# Reshaping a minibinder against an OB domain-containing protein

The starting design is an 82-residue minibinder with three helices, set against an OB domain-containing protein. Its first helix runs from the target's C-terminal helix across neighbouring strands, while its other helices and the loop between them flank that C-terminal helix.

Target: MQERQVAHKMDIKTANMGKYVQIDRTSEEDKYTPNYVEMEDGTQISRVRILATVLDKYVSEDGNYASLTLDDTTDTIRCKIFKELDIIETIEKGDLVDLIGKIKEYNGERYIQPEIMVRIENPNFEVLRVLELKKMA

Starting binder: QEELSPRLRIYRQFLQALRRYDWEVEAAEARRDGRPIPPPPPEVTPEQARAFRREIEAALDNEDEFDPAARRLLRRFRRRLQ

Backbone model:
């Protein structure tokens, strides 16, 4: 089945929680198993949807790497982009963004590899996401 | 066509914009995956606008259930409803 993994809406504090599980892909059985974060309740999460403000945008001089620092008032997390930087071409410091991405960890740093990023022009949507997440809890 | 109060029109417009942004994210994902773009959301009905208003105003009346950062967002939102 070609079902996509569900992108879980959450705040950044929650995205920084849980234990990251790196799948050992030495066997055929594990070849296609995604890495994930396991939450305290056992929920396994590979993709997240986060609404946050961009505090900082860094682009390397050779254009092969970029990062955004995201803040949603609960915590901060970095988005890291390797190679295909067009996803953040129109995104600047101060923008409010709604994004879908894979949750990752390297050398103890939790980060997001973004897949989709949409700039939100109405800042009132921050409160709507807060209310939405409270209802899910 | 049912006429809405000025305040209810604000809530309807806001819910329509929220649904539009949710759709934009879904459409971007579909385009990335090569899947058909889903249809845009239908217009918010007056009943949906009233339910949305009730939910939001209940949250505004119960600010103490939220942490300080969320309370600041709620207060900013109330001010912008003017």
């Amino acid at each position: 089945m070609q079902e996509r993994q569900v992108a879980h809406k959450m705040d950044i504090k929650t995205a920084n929680m849980g234990k990251y599980v790196q799948i050992d892909r030495t066997s055929e059985e594990d070849k296609y198993t995604p890495n994930y974060v396991e939450m305290e309740d056992g929920t396994q999460i590979s993709r997240v949807r986060i609404l946050a403000t961009v505090l900082d945008k860094y682009v390397s001089e050779d254009g092969n790497y970029a990062s955004l620092t995201l803040d949603d008032t609960t915590d901060t997390i970095r988005c890291k982009i390797f190679k295909e930087l067009d996803i953040i071409e129109t995104i600047e410091k101060g923008d409010l963004v709604d994004l879908i991405g894979k949750i990752k960890e390297y050398n103890g740093e939790r980060y997001i590899q973004p897949e989709i990023m949409v700039r939100i022009e109405n800042p009132n949507f921050e409160v709507l996401r807060v209310l939405e997440l409270k209802k899910m809890a | 066509q049912e006429e809405l109060s000025p305040r209810l029109r604000i809530y309807r417009q806001f819910l329509q914009a929220l649904r539009r942004y949710d759709w934009e994210v879904e459409a971007a994902e579909a385009r990335r995956d090569g899947r058909p773009i889903p249809p845009p959301p239908p217009e918010v009905t007056p009943e949906q606008a009233r339910a949305f208003r009730r939910e939001i105003e209940a949250a505004l009346d119960n600010e103490d259930e939220f942490d300080p950062a969320a309370r600041r967002l709620l207060r900013r939102f109330r001010r912008r409803l003017q």

Binder F14, L18, F52, F66 and F77 meet a largely nonpolar surface formed by target F125, V127, L128, V130 and L131. Binder V25 rests on the strands, near salt bridges to target R4, R47, R49 and E115.

All structures and outcomes here are computed, and none has been checked by experiment. Each round mutates the best binder so far, called the reference, and is compared with it.

## Along the target's C-terminal helix

Round 1 tries F77H, which ranks worse than the starting design. The phenylalanine in binder helix 3 lies against target N124 and V127, and with histidine the complex cannot be modelled reliably. A smaller, more polar ring probably covers the valine less well.

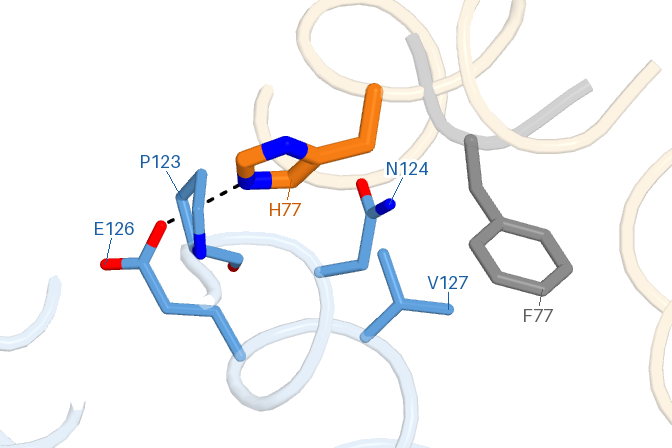
F77H beside target P123, N124, E126 and V127, with the old side chain gray, the new one orange and target residues blue. In every panel, a dashed line is a polar contact in that particular model; a bond that most other predictions lack is treated as absent in the text.

In round 2, I56L in helix 2 leaves the ranking about level. Isoleucine only grazes target L128 and L131, whereas leucine settles against L131. Elsewhere, binder A17 loses contact with target F125 and binder Y21 loses a backbone hydrogen bond to target E121. The reference stays.

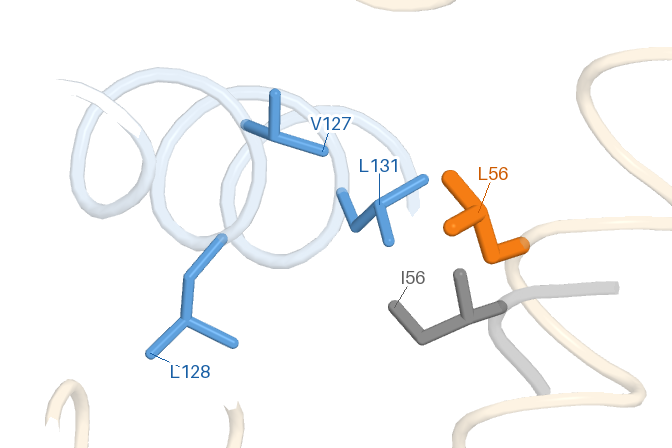
I56L with target V127, L128 and L131.

A70E, in round 3, is predicted to impair binding severely. The alanine in helix 3 sits just within reach of target V130, and the variant has no dependable placement. A plausible reading is that a long, charged side chain fits badly beside this nonpolar residue.

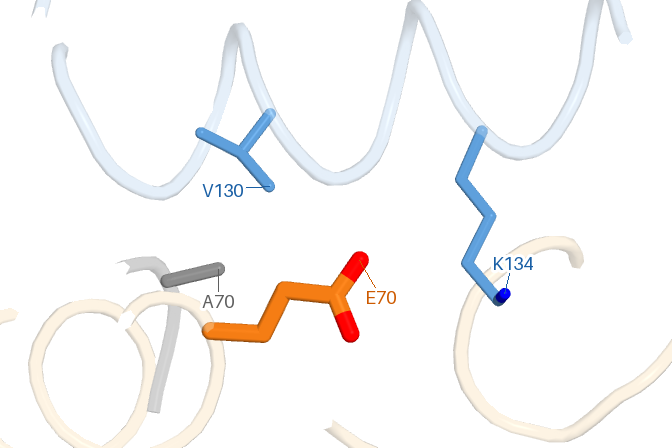
A70E, laid onto the reference pose, with target V130 and K134.

Round 4 makes F66A, and it is expected to hurt. This loop phenylalanine spans target V130, L131 and K134, a distance that a methyl group cannot cover. The variant's pose is uncertain, suggesting that the ring helps seat the loop.

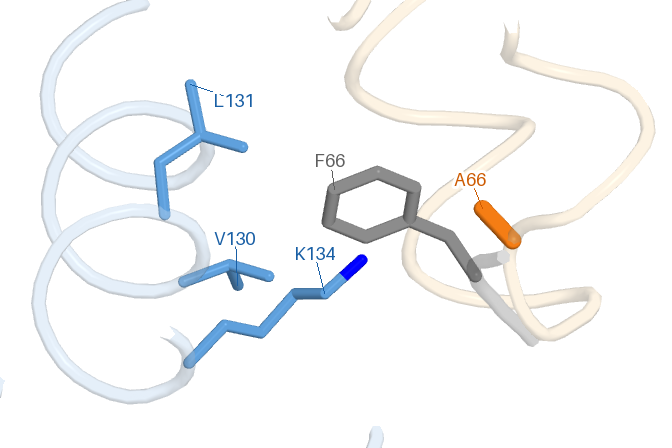
F66A with target V130, L131 and K134.

Round 5 combines E24R, E55D, F66V and L73I, and ranks worse. Binder V66 keeps target K134 but gives up V130 and L131, although binder I73 now reaches V130. Binder D55 retains the salt bridge to target K135, and binder R24 finds no lasting partner. The smaller residue at 66 is a suspect, but the mutations cannot be separated here.

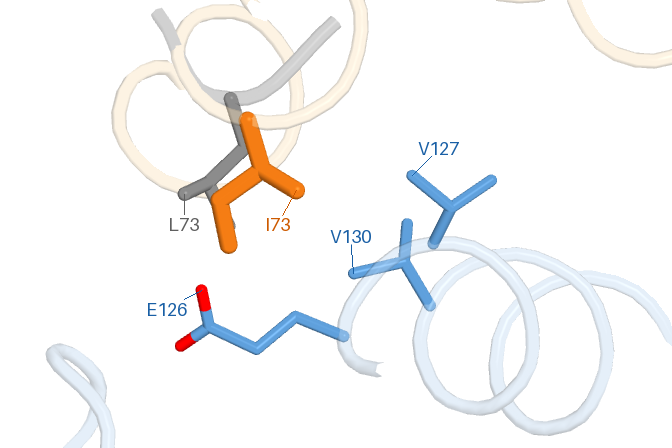
L73I with target E126, V127 and V130.

## Where helix 1 crosses the target

Round 6 introduces L18Y, which is predicted to improve binding greatly. Tyrosine keeps the leucine's contacts with target F125 and L128 and adds hydrogen bonds to target R129 and E132. Nearby, binder Y21 trades its backbone bond to target E121 for hydrogen bonds to target D98 and R129. Tyrosine seems well matched to a nonpolar patch with a charged edge, since its ring can cover the patch while its hydroxyl reaches the charges. This design becomes the reference.

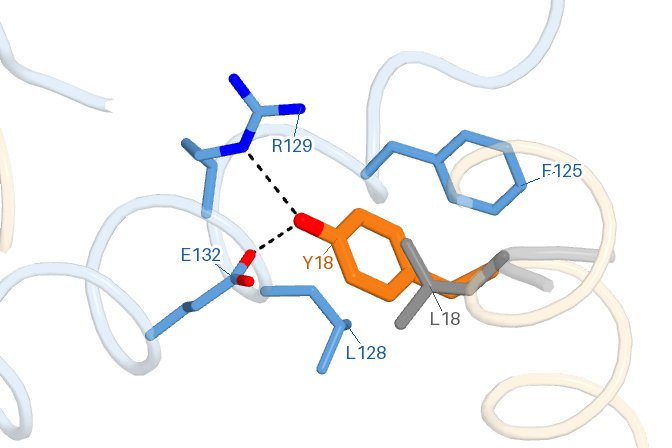
L18Y with target F125, L128, R129 and E132.

With Y21H in round 7, the ranking hardly moves. Histidine still lies against target D98, I120 and F125 and hydrogen bonds to D98, but lacks the bond to target R129. That bond appears dispensable. The reference keeps its tyrosine.

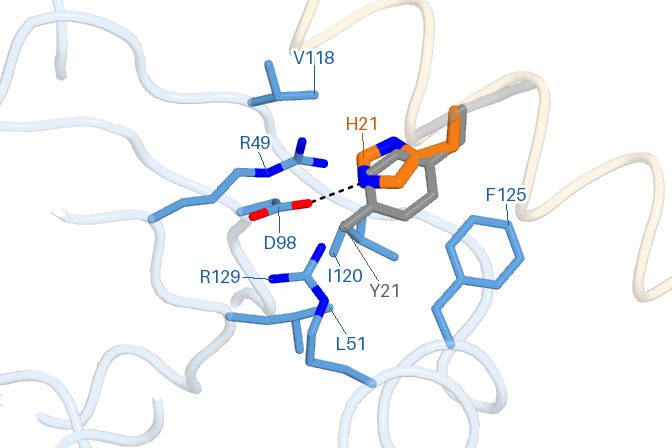
Y21H with target R49, D98, I120, F125 and R129.

Round 8 brings Y18E, E26S, R32E and E55P, together expected to hurt badly. No trustworthy pose emerges, so only the old contacts offer clues. Binder position 18 loses its ring, position 32 turns acidic beside its former partner, target E115, and proline replaces the partner of target K135 while probably straining helix 2. Any of these could contribute.

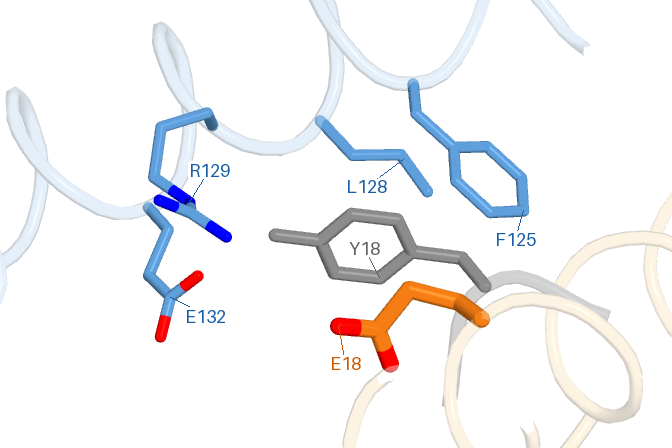
Y18E with target F125, L128, R129 and E132.

The set in round 9, Y18F, F66Y, R76P and R80L, ranks worse. Binder F18 still covers target F125 and L128 but has no hydroxyl for R129 and E132. Proline in helix 3 gives up the arginine's salt bridge to target E126 and its backbone bond to target P123, while binder Y66 lets go of target V130. The result fits a useful hydroxyl at 18 without isolating it.

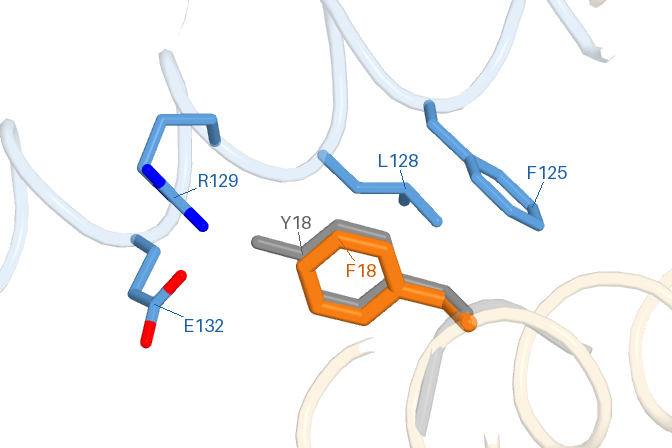
Y18F with target F125, L128, R129 and E132.

Round 10 tests Y18R, E26R, D33F and A69L, and predicted binding is strongly impaired. Binder R18 retains contact with target F125 and L128 but makes neither of the tyrosine's hydrogen bonds. Binder R26 brings positive charge near target R49, and binder F33 exchanges a salt bridge with target R47 for contact with R4 and E115. Lost polar pairings and charge repulsion may share the blame.

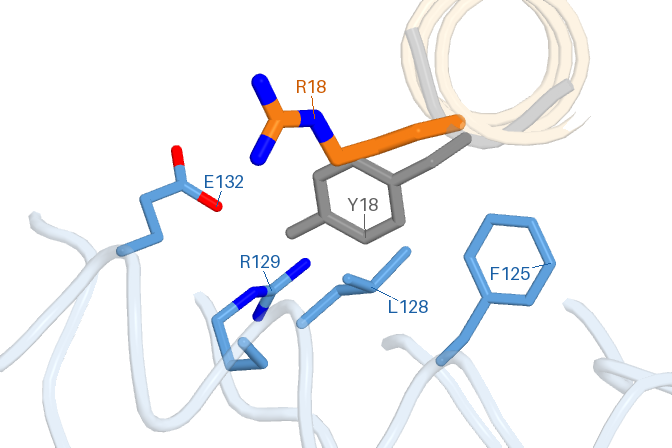
Y18R with target F125, L128, R129 and E132.

In round 11, Y21E, D22Q, F66Y and R76W rank far worse. Binder E21 puts a negative charge beside target D98, where tyrosine made a hydrogen bond. Neutral Q22 on the binder forfeits salt bridges to target K9 and R49, and binder W76 forfeits the one to target E126. Binder Y66 keeps the old contacts, so the disturbed charge pattern is the likelier cause.

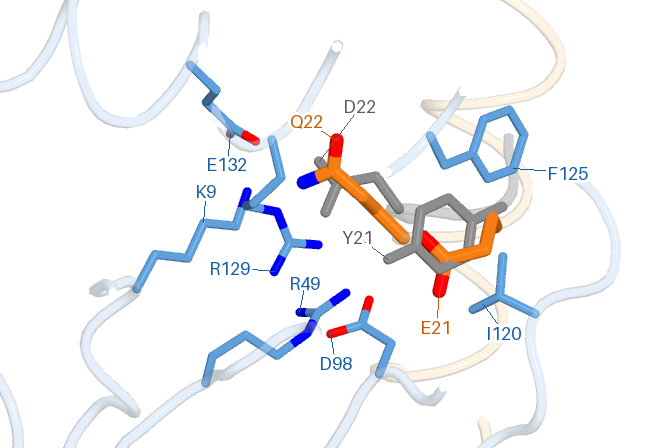
Y21E and D22Q with target K9, R49, D98, R129 and E132.

Round 12, F14S, is expected to make little difference. The phenylalanine contacts target N124, F125 and L128, while serine merely brushes N124 and L128. New contacts, including binder Y18 against target E132 and a hydrogen bond from binder R80 to target N124, may compensate. The ring seems optional here, though the reference retains it.

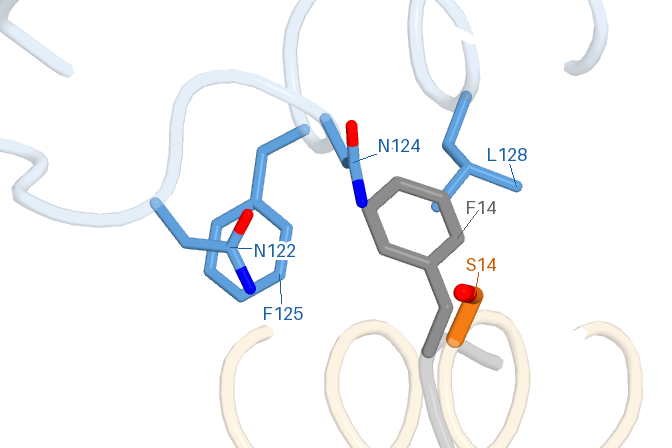
F14S with target N122, N124, F125 and L128.

For round 13 the mutations are A17K, D22G, R35I and F66E, which are predicted to impair binding heavily. The binder cannot be placed with confidence. Glycine removes the acid that pairs with target K9 and R49, lysine lands beside target F125, and glutamate replaces the ring over target V130 and L131. Each is a plausible liability, but their shares are unknown.

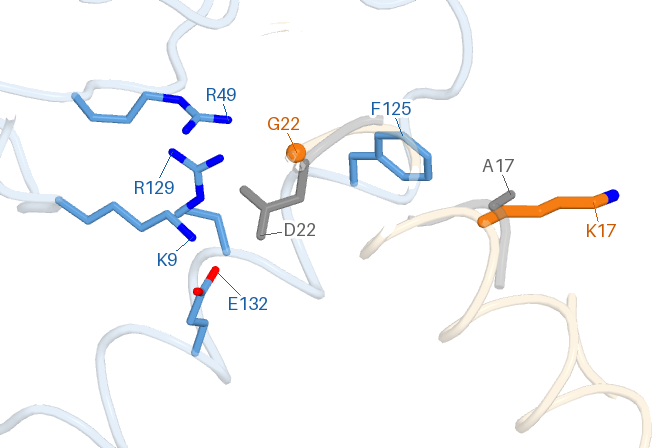
D22G and A17K with target K9, R49, F125, R129 and E132.

Y18S, A28V, I56A and R80I make up round 14 and rank much worse, again without a reliable pose. Binder residues 28, 56 and 80 have only marginal contacts in the reference, which points suspicion at position 18. Serine has a hydroxyl but is probably too short to cover target F125 and L128 or reach R129 and E132.

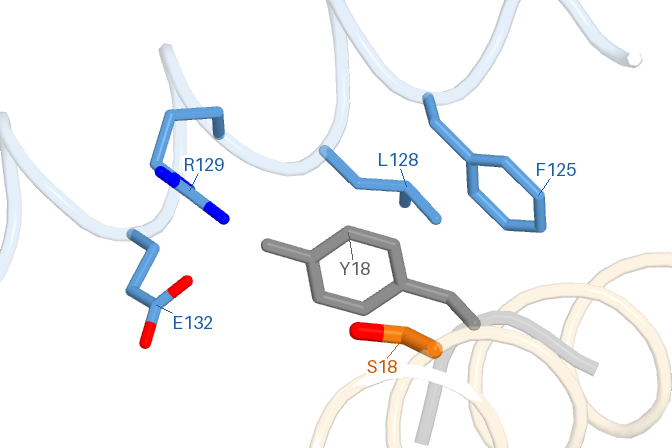
Y18S with target F125, L128, R129 and E132.

## The strands and the edges of the interface

Round 15 joins A17G, Y21H, R32F and I56T, a combination expected to help. Binder F32 lies against target R4, E115 and I116, giving up a salt bridge to E115 but ending the like-charge encounter with target R47. Binder H21 holds its bond to target D98, while binder G17 and T56 make only faint contact. Binder V25 and E29 gain contact with target D98 and I116, respectively, as binder F14 withdraws from target F125 and L128.

Because Y21H alone is neutral, an uncharged ring at 32 is an attractive explanation, although no variant isolates it. All four mutations pass into the new reference.

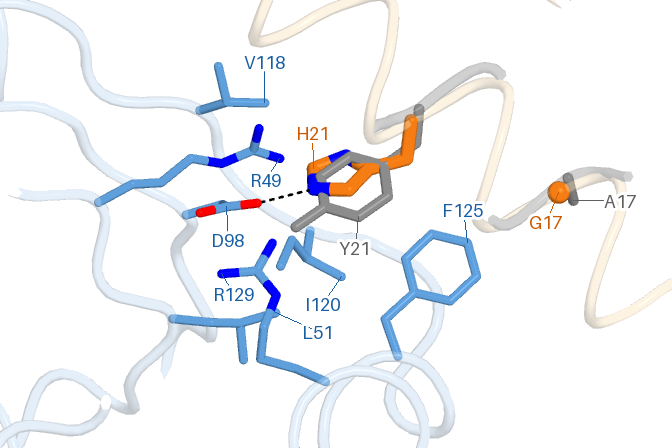
Y21H and A17G with target R49, D98, I120, F125 and R129.

Round 16 applies F66Y by itself, and it ranks about the same. Both rings contact target V130 and K134, and the hydroxyl gains no partner. Together with the alanine result, this suggests that ring bulk is what counts here. Phenylalanine stays.

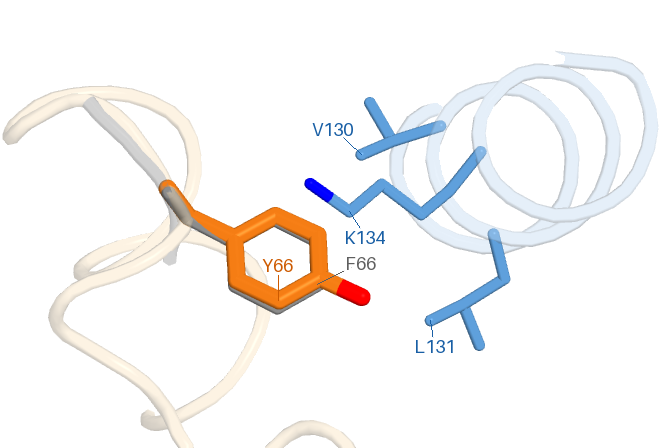
F66Y with target V130, L131 and K134.

In round 17, V25Y, E29W, F52M and F77N are expected to hurt substantially. Binder Y25 touches more of the strands and hydrogen bonds to the backbone of target D98 and V118. However, binder W29 loses the salt bridge to target R47 and the backbone bond to target A7, and binder F32 parts from target R4 and E115. Binder N77 gains hydrogen bonds but leaves target L128, which binder M52 still touches. The bulkier residues may displace helix 1, so added contacts need not mean a better fit.

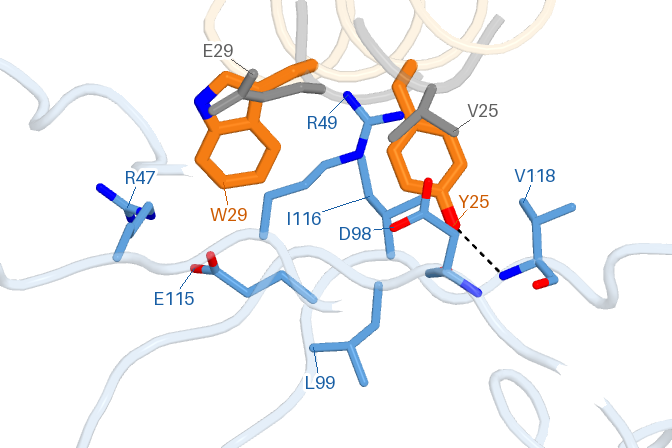
V25Y and E29W with target R47, R49, D98, E115, I116 and V118.

T56M, in round 18, is predicted to leave binding roughly unchanged. Methionine reaches target L128 and L131, where threonine only skims L131. Meanwhile binder F66 loses target V130, binder F77 loses target L128, and binder E65 loses its salt bridge to target K134. As with leucine earlier, closer contact here brings no net gain, and threonine is kept.

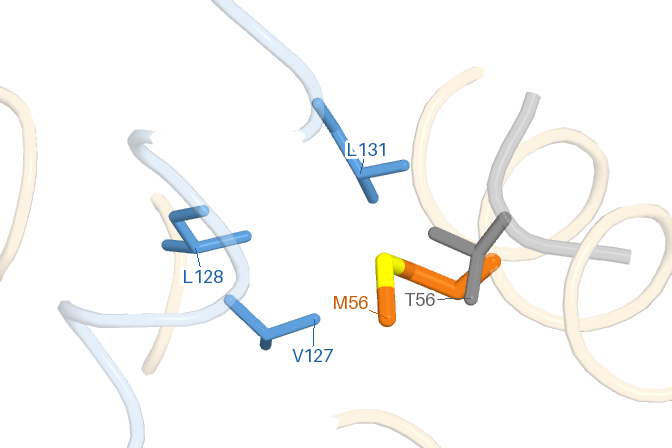
T56M with target V127, L128 and L131.

Round 19 shortens an acid in helix 2 with E55D, and the ranking holds about steady. Aspartate lies less closely against target K135 but preserves the salt bridge, so either length seems adequate. The reference is unchanged.

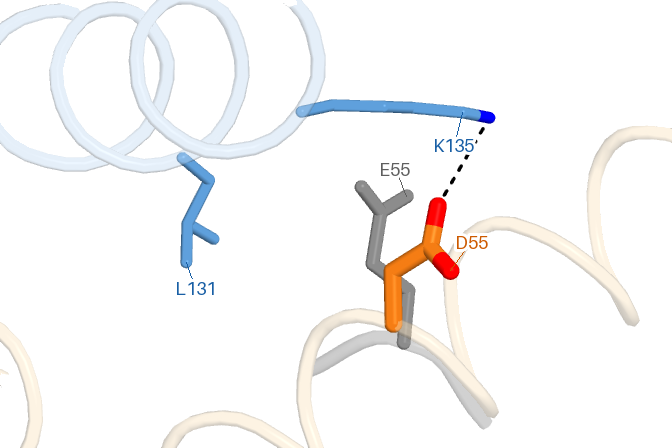
E55D with target L131 and K135.

## What this target wants from a binder

The best design is the one from round 15, carrying A17G, L18Y, Y21H, R32F and I56T. It ranks far better than the start, and its interface is predicted with confidence.

Final binder: QEELSPRLRIYRQFLQGYRRHDWEVEAAEARFDGRPIPPPPPEVTPEQARAFRRETEAALDNEDEFDPAARRLLRRFRRRLQ

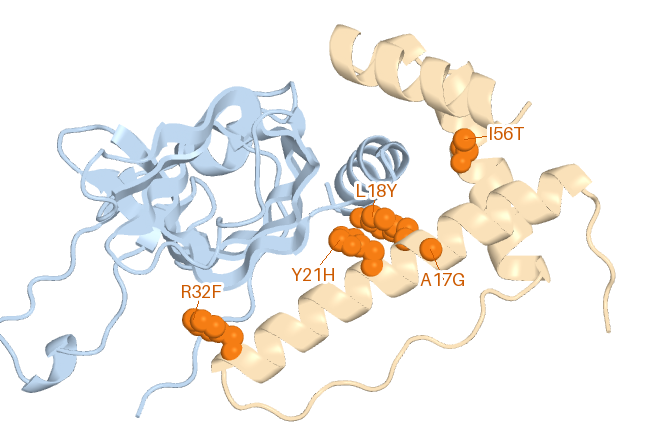
The whole final complex, with the target pale blue, the binder pale orange and side chains that differ from the start as orange spheres.

The predictions most clearly favor tyrosine at binder position 18, covering target F125 and L128 while bonding to R129 and E132. They also favor phenylalanine over histidine at 77, against target V127, and phenylalanine or tyrosine at 66, against target V130 and K134. Position 21 accepts tyrosine or histidine as a partner for target D98.

Evidence from combined mutations is less certain. It supports binder acids at 22 and 29 facing target K9, R49 and R47, a compact valine at 25, and phenylalanine at 32 beside target I116. Binder positions 14, 55 and 56 tolerate the single mutations tried.

The predictions disfavor shrinking the ring at 66 or replacing the small alanine at 70 with glutamate. More tentatively, they argue against like charges near target D98 or R49, prolines in the contacting helices, and bulky rings at both 25 and 29.